The starting design was a 63-residue minibinder that laid two helices against its target, an HTH marR-type domain-containing protein. All structures and binding outcomes described here were predicted by computation, and none was measured in an experiment.

Target sequence: MHYSERLLGYVKRAEQTTQAAKERVLREFAMTPAQQSALAVLSDHDGITAAELARRCAVTPQTMNSTLGRLEQRGLIERRPHPLHGTLIEIRLTAEGAELFARADARVAHLDERLARPLSAQEVATLKTLLDKVAEAARSEPEGS

Starting binder: SNEEMIETLLRPIRRMLRALNEADDEAARRNRHGGGNKEAEERAYEARRAMRRFLRALLRALA

Predicted complex (target, then binder):
Amino acid sequence: MHYSERLLGYVKRAEQTTQAAKERVLREFAMTPAQQSALAVLSDHDGITAAELARRCAVTPQTMNSTLGRLEQRGLIERRPHPLHGTLIEIRLTAEGAELFARADARVAHLDERLARPLSAQEVATLKTLLDKVAEAARSEPEGS
Amino acid sequence: SNEEMIETLLRPIRRMLRALNEADDEAARRNRHGGGNKEAEERAYEARRAMRRFLRALLRALA
Repeated sequence: MHYSERLLGYVKRAEQTTQAAKERVLREFAMTPAQQSALAVLSDHDGITAAELARRCAVTPQTMNSTLGRLEQRGLIERRPHPLHGTLIEIRLTAEGAELFARADARVAHLDERLARPLSAQEVATLKTLLDKVAEAARSEPEGS
Repeated sequence: SNEEMIETLLRPIRRMLRALNEADDEAARRNRHGGGNKEAEERAYEARRAMRRFLRALLRALA
């Protein structure tokens, strides 16, 4: 089997092409994928630390600190001491950040709908299940050799 | 217009989000002076977190 016909080849091309489409949509909002990911987690998990945010976004603490600095500069997040545990610093969306994320997410959802349009609802559900199986198999591989 | 209607709905949501953050600031000031009912403050903090999550869900629905 030619390497481009392997399962890995299909996954790579799908990820690359869909990511490029998502980046084009996010450009309207001056938003990078890293910024979008951080805002998405903050939209779901009010008042978490930068360390927890980095873990959820699967990036290093240094990378997250850089991303948060840019978001704070844009007024999209803020750092606040925990009201009851003052040594703990929480990261929160501002109203502006929540609104920008909501608009960007709506545009990504429209893109997602267009990408799914050639597929039936059953095909979408099956594809999600199959991709989850592949991802689990990949996570089960040894990290080192 | 549709944009004007959406903006009219967004203004109170923005105001509420800012007010919830200001309430956390007031709670932090109270807590720095020590004392108070920690259980009641924790419940109020969690209620504000839940309300912020709800308001964000409304923003997503309007977008």

Along the binder's first helix, R14 formed a salt bridge with target E99, N21 hydrogen-bonded to target E78 and R92, and D24 and D25 paired with target R92 and R80, respectively. On the second helix, Y45 rested against the target loop bearing H82 and P83, while R52 and R56 paired with target D46. Binder L59, R60 and A63 lay along the target helix bearing A98, E99 and A102. This design was the initial baseline, the best design so far, on which mutations were made and judged.

In silico, the R49->Y + L59->R variant's affinity declined sharply relative to the baseline. On the second helix, R49 had hydrogen-bonded to the backbone of target D46, and L59 had leaned on target A98 and E99. The variant could not be placed reliably, and neither mutation could be singled out.

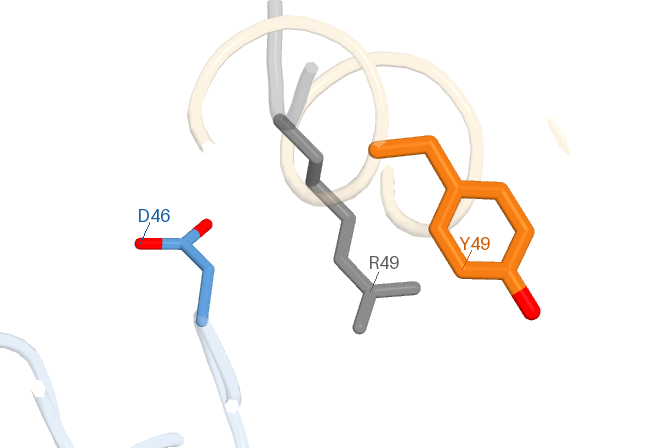
R49->Y near target D46, overlaid on the baseline pose, with the old side chain gray, the new one orange and target residues blue. Only one of the repeated predictions is pictured each time, with dashes for its possible hydrogen bonds; a bond that most other predictions lack is treated as absent in the text.

Applied to the baseline, R53->W was predicted to be binding-neutral. This second-helix arginine only grazed target D44, whereas tryptophan settled against it. An aromatic ring probably gained little from lying beside a carboxylate.

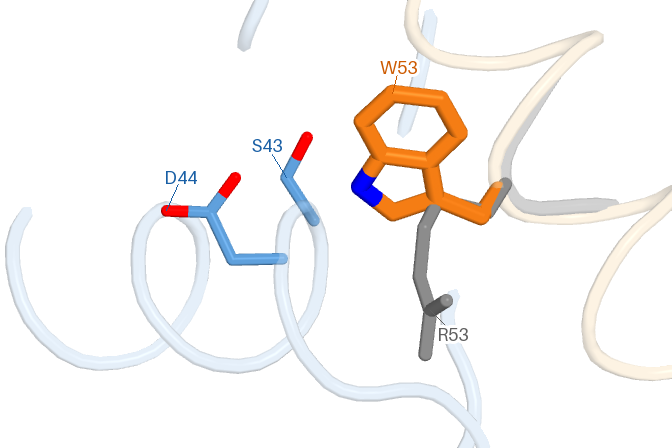
R53->W beside target S43 and D44.

With N21->D, computed binding came out about equal to the baseline. Aspartate kept the backbone hydrogen bond to target R80 and formed a salt bridge with target R92, but it also put a negative charge beside target E78. Attraction and repulsion plausibly cancelled.

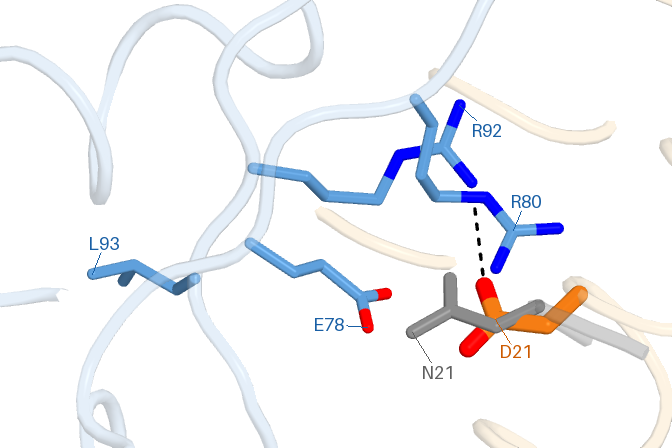
N21->D among target E78, R80, R92 and L93.

After R14->L + A63->K, the modelled binder held the target far more loosely than the baseline did. Leucine could not reproduce the salt bridge to target E99, and lysine added bulk and charge where the terminal alanine had met target A102. No dependable pose emerged to show which mattered more.

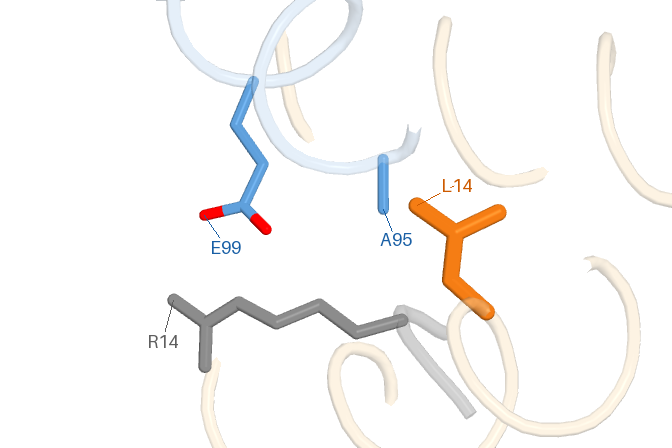
R14->L near target A95 and E99, overlaid on the baseline pose.

The binder bearing A27->I + R49->Q + L59->K + R60->Y greatly underperformed the baseline in the predictions. A27 had sat at the interface edge near target P83, and R49 beside target D46. L59 and R60 had both rested on the target helix, with R60 also hydrogen-bonding to target S43. The new arrangement was uncertain, leaving the cause unresolved.

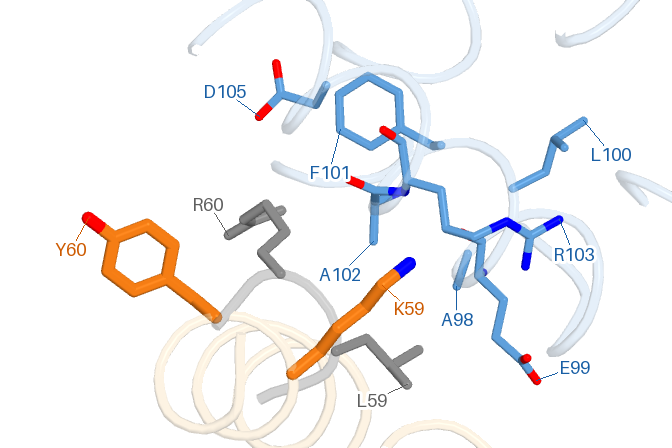
R60->Y and L59->K along target A98 through R103, overlaid on the baseline pose.

Put simply, A27->V was predicted to make the binder stick less tightly. Valine made fuller contact with target P83 than this first-helix alanine had, so no lost contact explained the decline. One possibility is that valine, which branches close to the backbone, suited the helix less well.

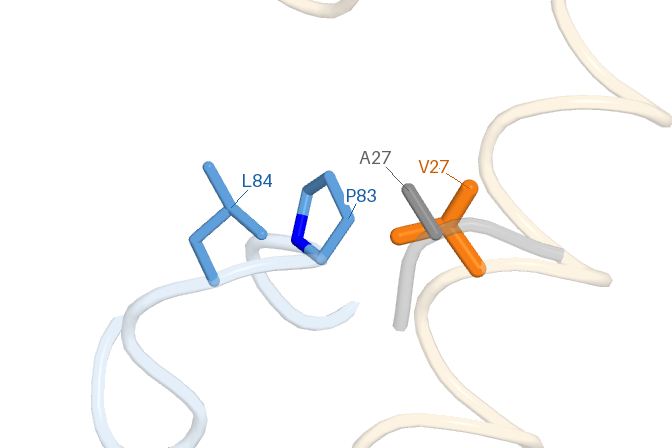
A27->V beside target P83 and L84.

The D24->R variant's computed affinity fell relative to the baseline. Aspartate had touched target P83 and paired with target R92. The variant had no reliable placement, but a long, positive side chain was probably unwelcome near target R80 and R92.

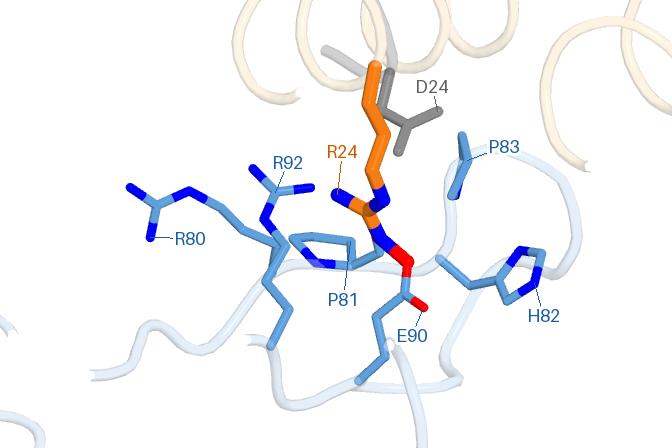
D24->R with target R80 through P83, E90 and R92.

Introduced into the baseline, R14->Y disfavored predicted binding. Arginine had lain against target A95 while pairing with target E99. Tyrosine's position remained uncertain, though its neutral ring could not have supplied the same charge attraction.

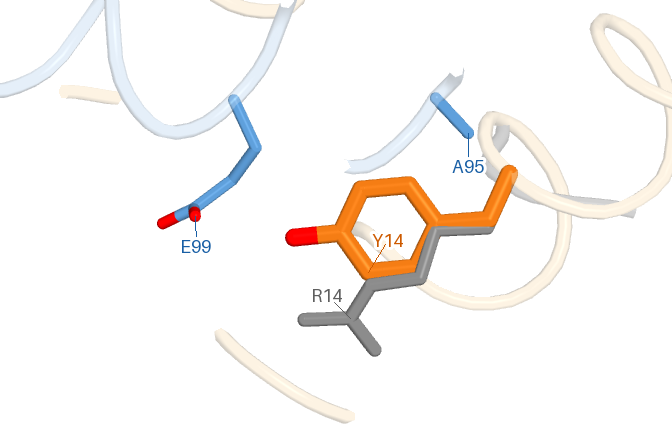
R14->Y beside target A95 and E99.

With D25->E + R49->E + R53->E + R56->S, modelled binding came out much weaker than for the baseline. The mutations lengthened the partner of target R80, removed the R56 salt bridge to target D46, and put acids on the second helix near target D44 and D46. Repulsion from that acidic patch was a reasonable inference, although no trustworthy pose confirmed it.

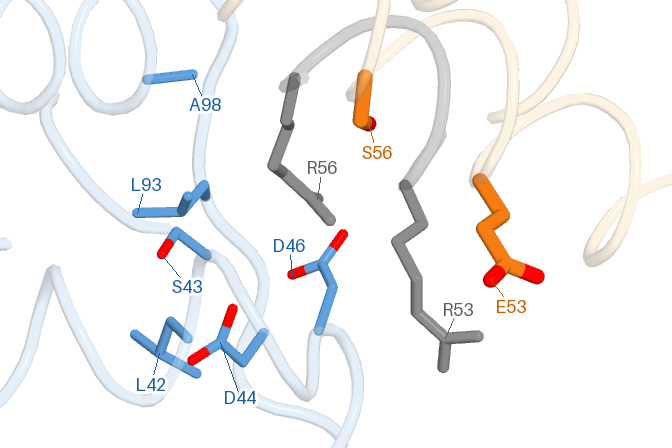
R56->S and R53->E with target L42, S43, D44, D46, L93 and A98.

After A28->G + R49->Q, the binder was expected to hold on about as tightly as the baseline. Glycine gave up most of the first-helix alanine's contact with target P83, while glutamine preserved the hydrogen bond to the backbone of target D46. Position 49 apparently did not require a positive charge.

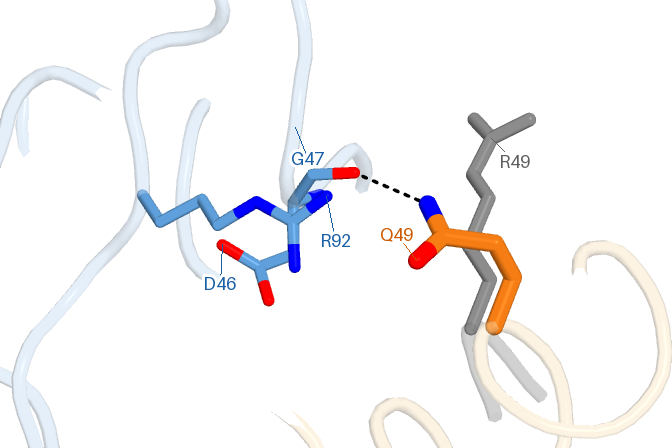
R49->Q with target D46, G47 and R92.

The binder bearing L10->R + R48->N outperformed the baseline in silico. On the first helix, leucine had scarcely reached target E99, whereas arginine formed a salt bridge with it. Position 48, on the second helix, made no lasting target contact before or after. Elsewhere, binder R18 gained a salt bridge to target E96, N21 moved its backbone hydrogen bond from target R80 to R92, and binder Y45 and R49 lost hydrogen bonds. Better charge pairing with the target helix seemed the likeliest explanation, though neither mutation was tested alone. Both were carried into the new baseline.

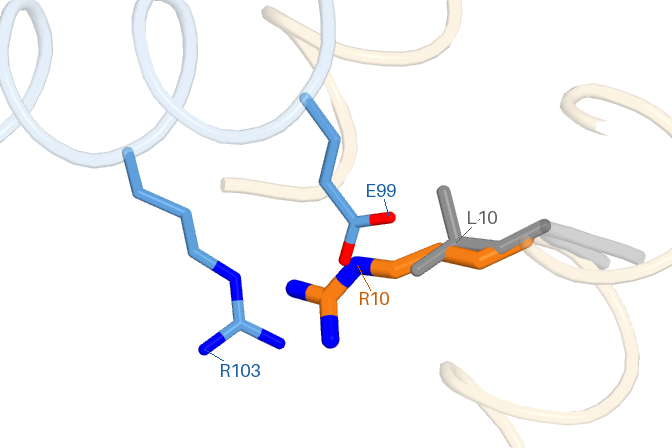
L10->R beside target E99 and R103.

In plain terms, R14->K + A27->Q made the modelled binder stick far less tightly than this baseline. Lysine retained contact with target A95 and the salt bridge to target E99, and glutamine pressed against target P83. Binder A28 lost its contact with target P81, but these small changes did not account well for so large a decline.

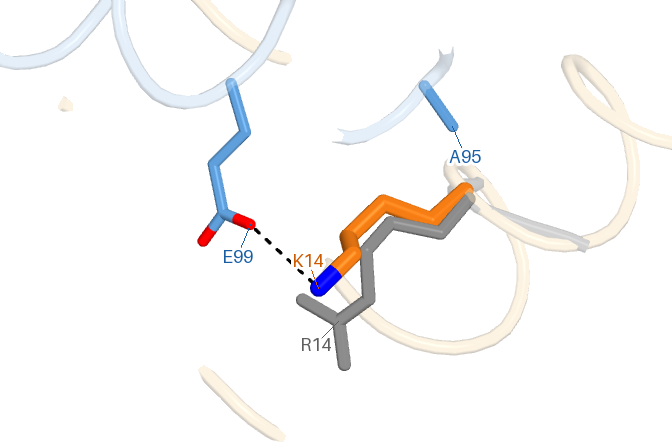
R14->K, from the paired mutations, beside target A95 and E99.

With R14->K alone, predicted affinity also declined relative to the baseline, though less steeply. Again the salt bridge survived and binder A28 left target P81. Charge alone thus seemed insufficient at position 14, where arginine's longer reach and broader hydrogen-bonding group may have mattered. The comparison also suggested that A27->Q had added a penalty of its own.

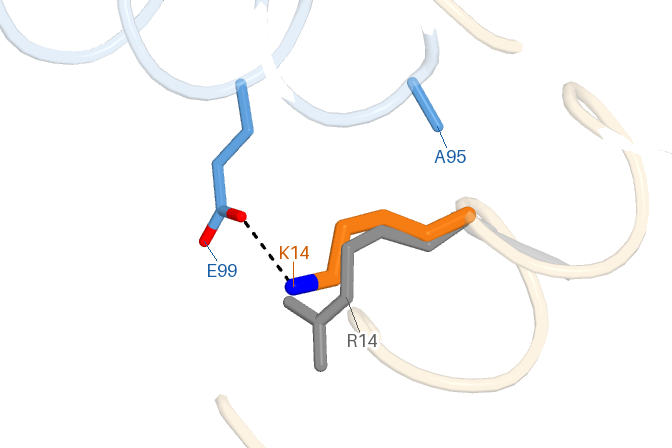
R14->K alone beside target A95 and E99.

Applied to the baseline, R52->K favored predicted binding. Arginine had formed a salt bridge with target D46, whereas lysine only brushed target D46 and R92. Binder R14 gained packing against target E99, while D24 lost its salt bridge to target R92. The contacts offered no clear reason for the improvement, but R52->K joined the baseline.

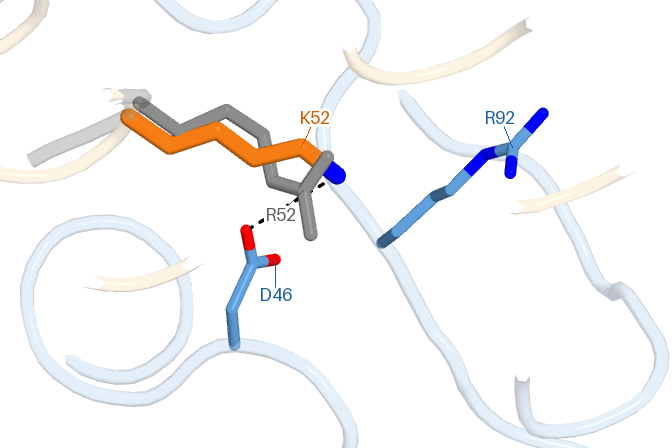
R52->K with target D46 and R92.

With L17->I + Y45->W + N48->R + R49->S, computed binding came out stronger than for the baseline. Isoleucine kept the first helix's contact with target A95. Tryptophan gave up tyrosine's hydrogen bond to target H82, but still covered target H82, P83 and L84 and now reached D46. Serine touched target D46 without the salt bridge that R49 had by then acquired, and the restored R48 only skimmed target P83.

Elsewhere, binder R10 renewed its pairing with target E99, and binder D25 and E42 settled against target R80 and L84, respectively. The broader ring at 45, with a smaller neighbor at 49, may have fitted the surface better, although the individual effects were not separated. This variant became the baseline.

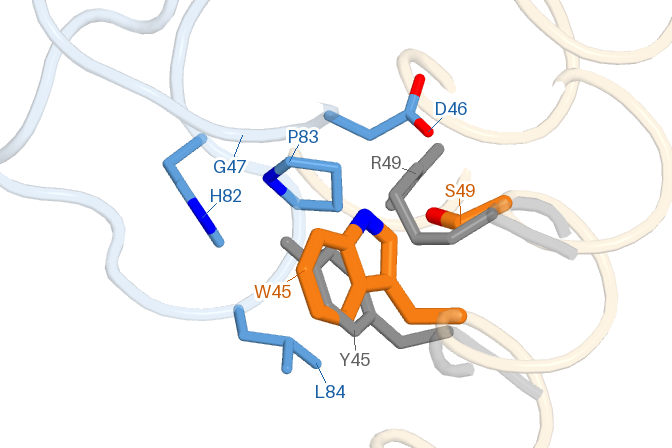
Y45->W and R49->S with target D46, G47, H82, P83 and L84.

After K52->N + R60->K, the binder was predicted to hold on far more loosely than the baseline. K52 had formed a salt bridge with target D46 in the updated baseline, and the shorter, neutral asparagine made no consistent contact. Lysine at 60 stayed against target A102 but lost the hydrogen bond to target S43. Binder W45 and R56 also lost packing against target D46 and S43, respectively, suggesting that the whole patch had loosened.

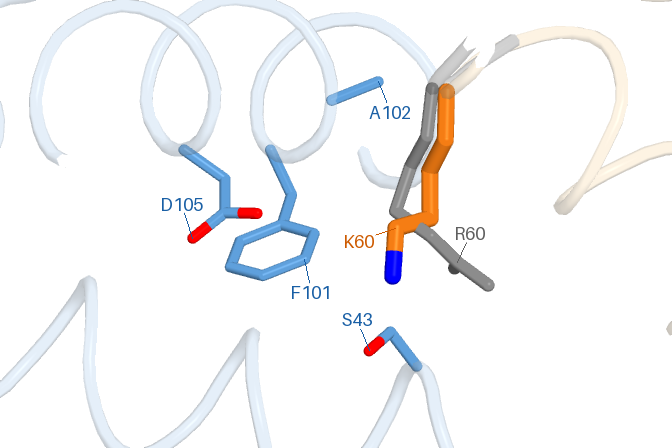
R60->K with target S43, F101, A102 and D105.

The binder bearing S49->Y + R56->Y + R60->Y + A63->D fell far short of the baseline in silico. Tyrosines replaced the small serine beside target D46 and the arginines that had hydrogen-bonded to target S43, also removing the R56 salt bridge to target D46. Aspartate replaced an alanine lying against target A102 and R103. No convincing pose was found, so lost polar contacts and crowding remained only plausible causes.

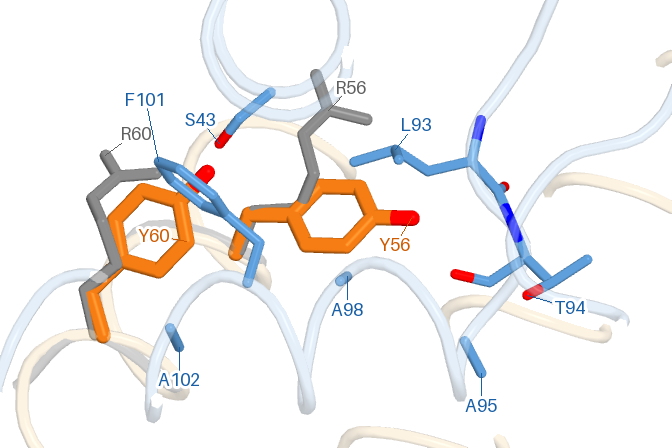
R56->Y and R60->Y near target S43, L93, A98 and A102, overlaid on the baseline pose.

The best design overall carried L10->R + L17->I + Y45->W + R49->S + R52->K, with position 48 back at its original arginine. It was predicted to bind far better than the starting design, and its interface was modelled with confidence.

Final binder: SNEEMIETLRRPIRRMIRALNEADDEAARRNRHGGGNKEAEERAWEARSAMKRFLRALLRALA

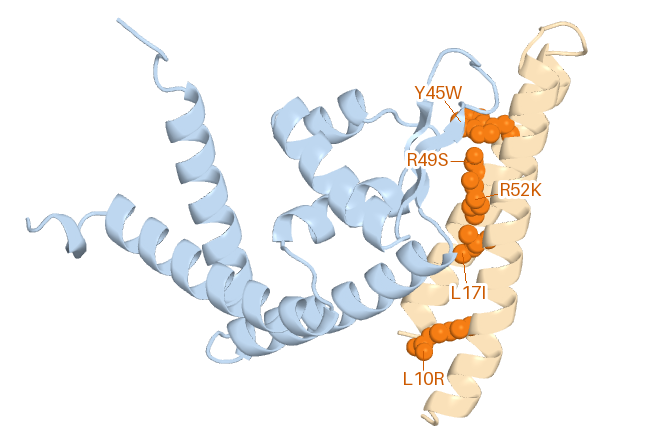
The final complex, with the target pale blue, the binder pale orange and side chains that differ from the start shown as orange spheres.

The predictions favored a binder whose charges matched the target patch by patch. On the first helix, arginines at 10, 14 and 18 met target E99 and E96, while N21 and the acidic D25 engaged the region around target R80 and R92. On the second, K52, R53 and R56 gathered around target D46, and R56 and R60 hydrogen-bonded to target S43. Nonpolar contacts completed the fit: a broad aromatic at binder position 45 against target H82 through L84, aliphatic side chains at 17 and 59 against the target helix, and alanine at 63.

Binder positions 21, 28, 49 and 53 tolerated some change. The predictions disfavored replacing R14, even with lysine, putting arginine at 24, or enlarging A27. On the less direct evidence of combined mutations, they also argued against facing target D44 and D46 with acids, putting charges at binder positions 59 and 63, or giving up the arginines at 56 and 60.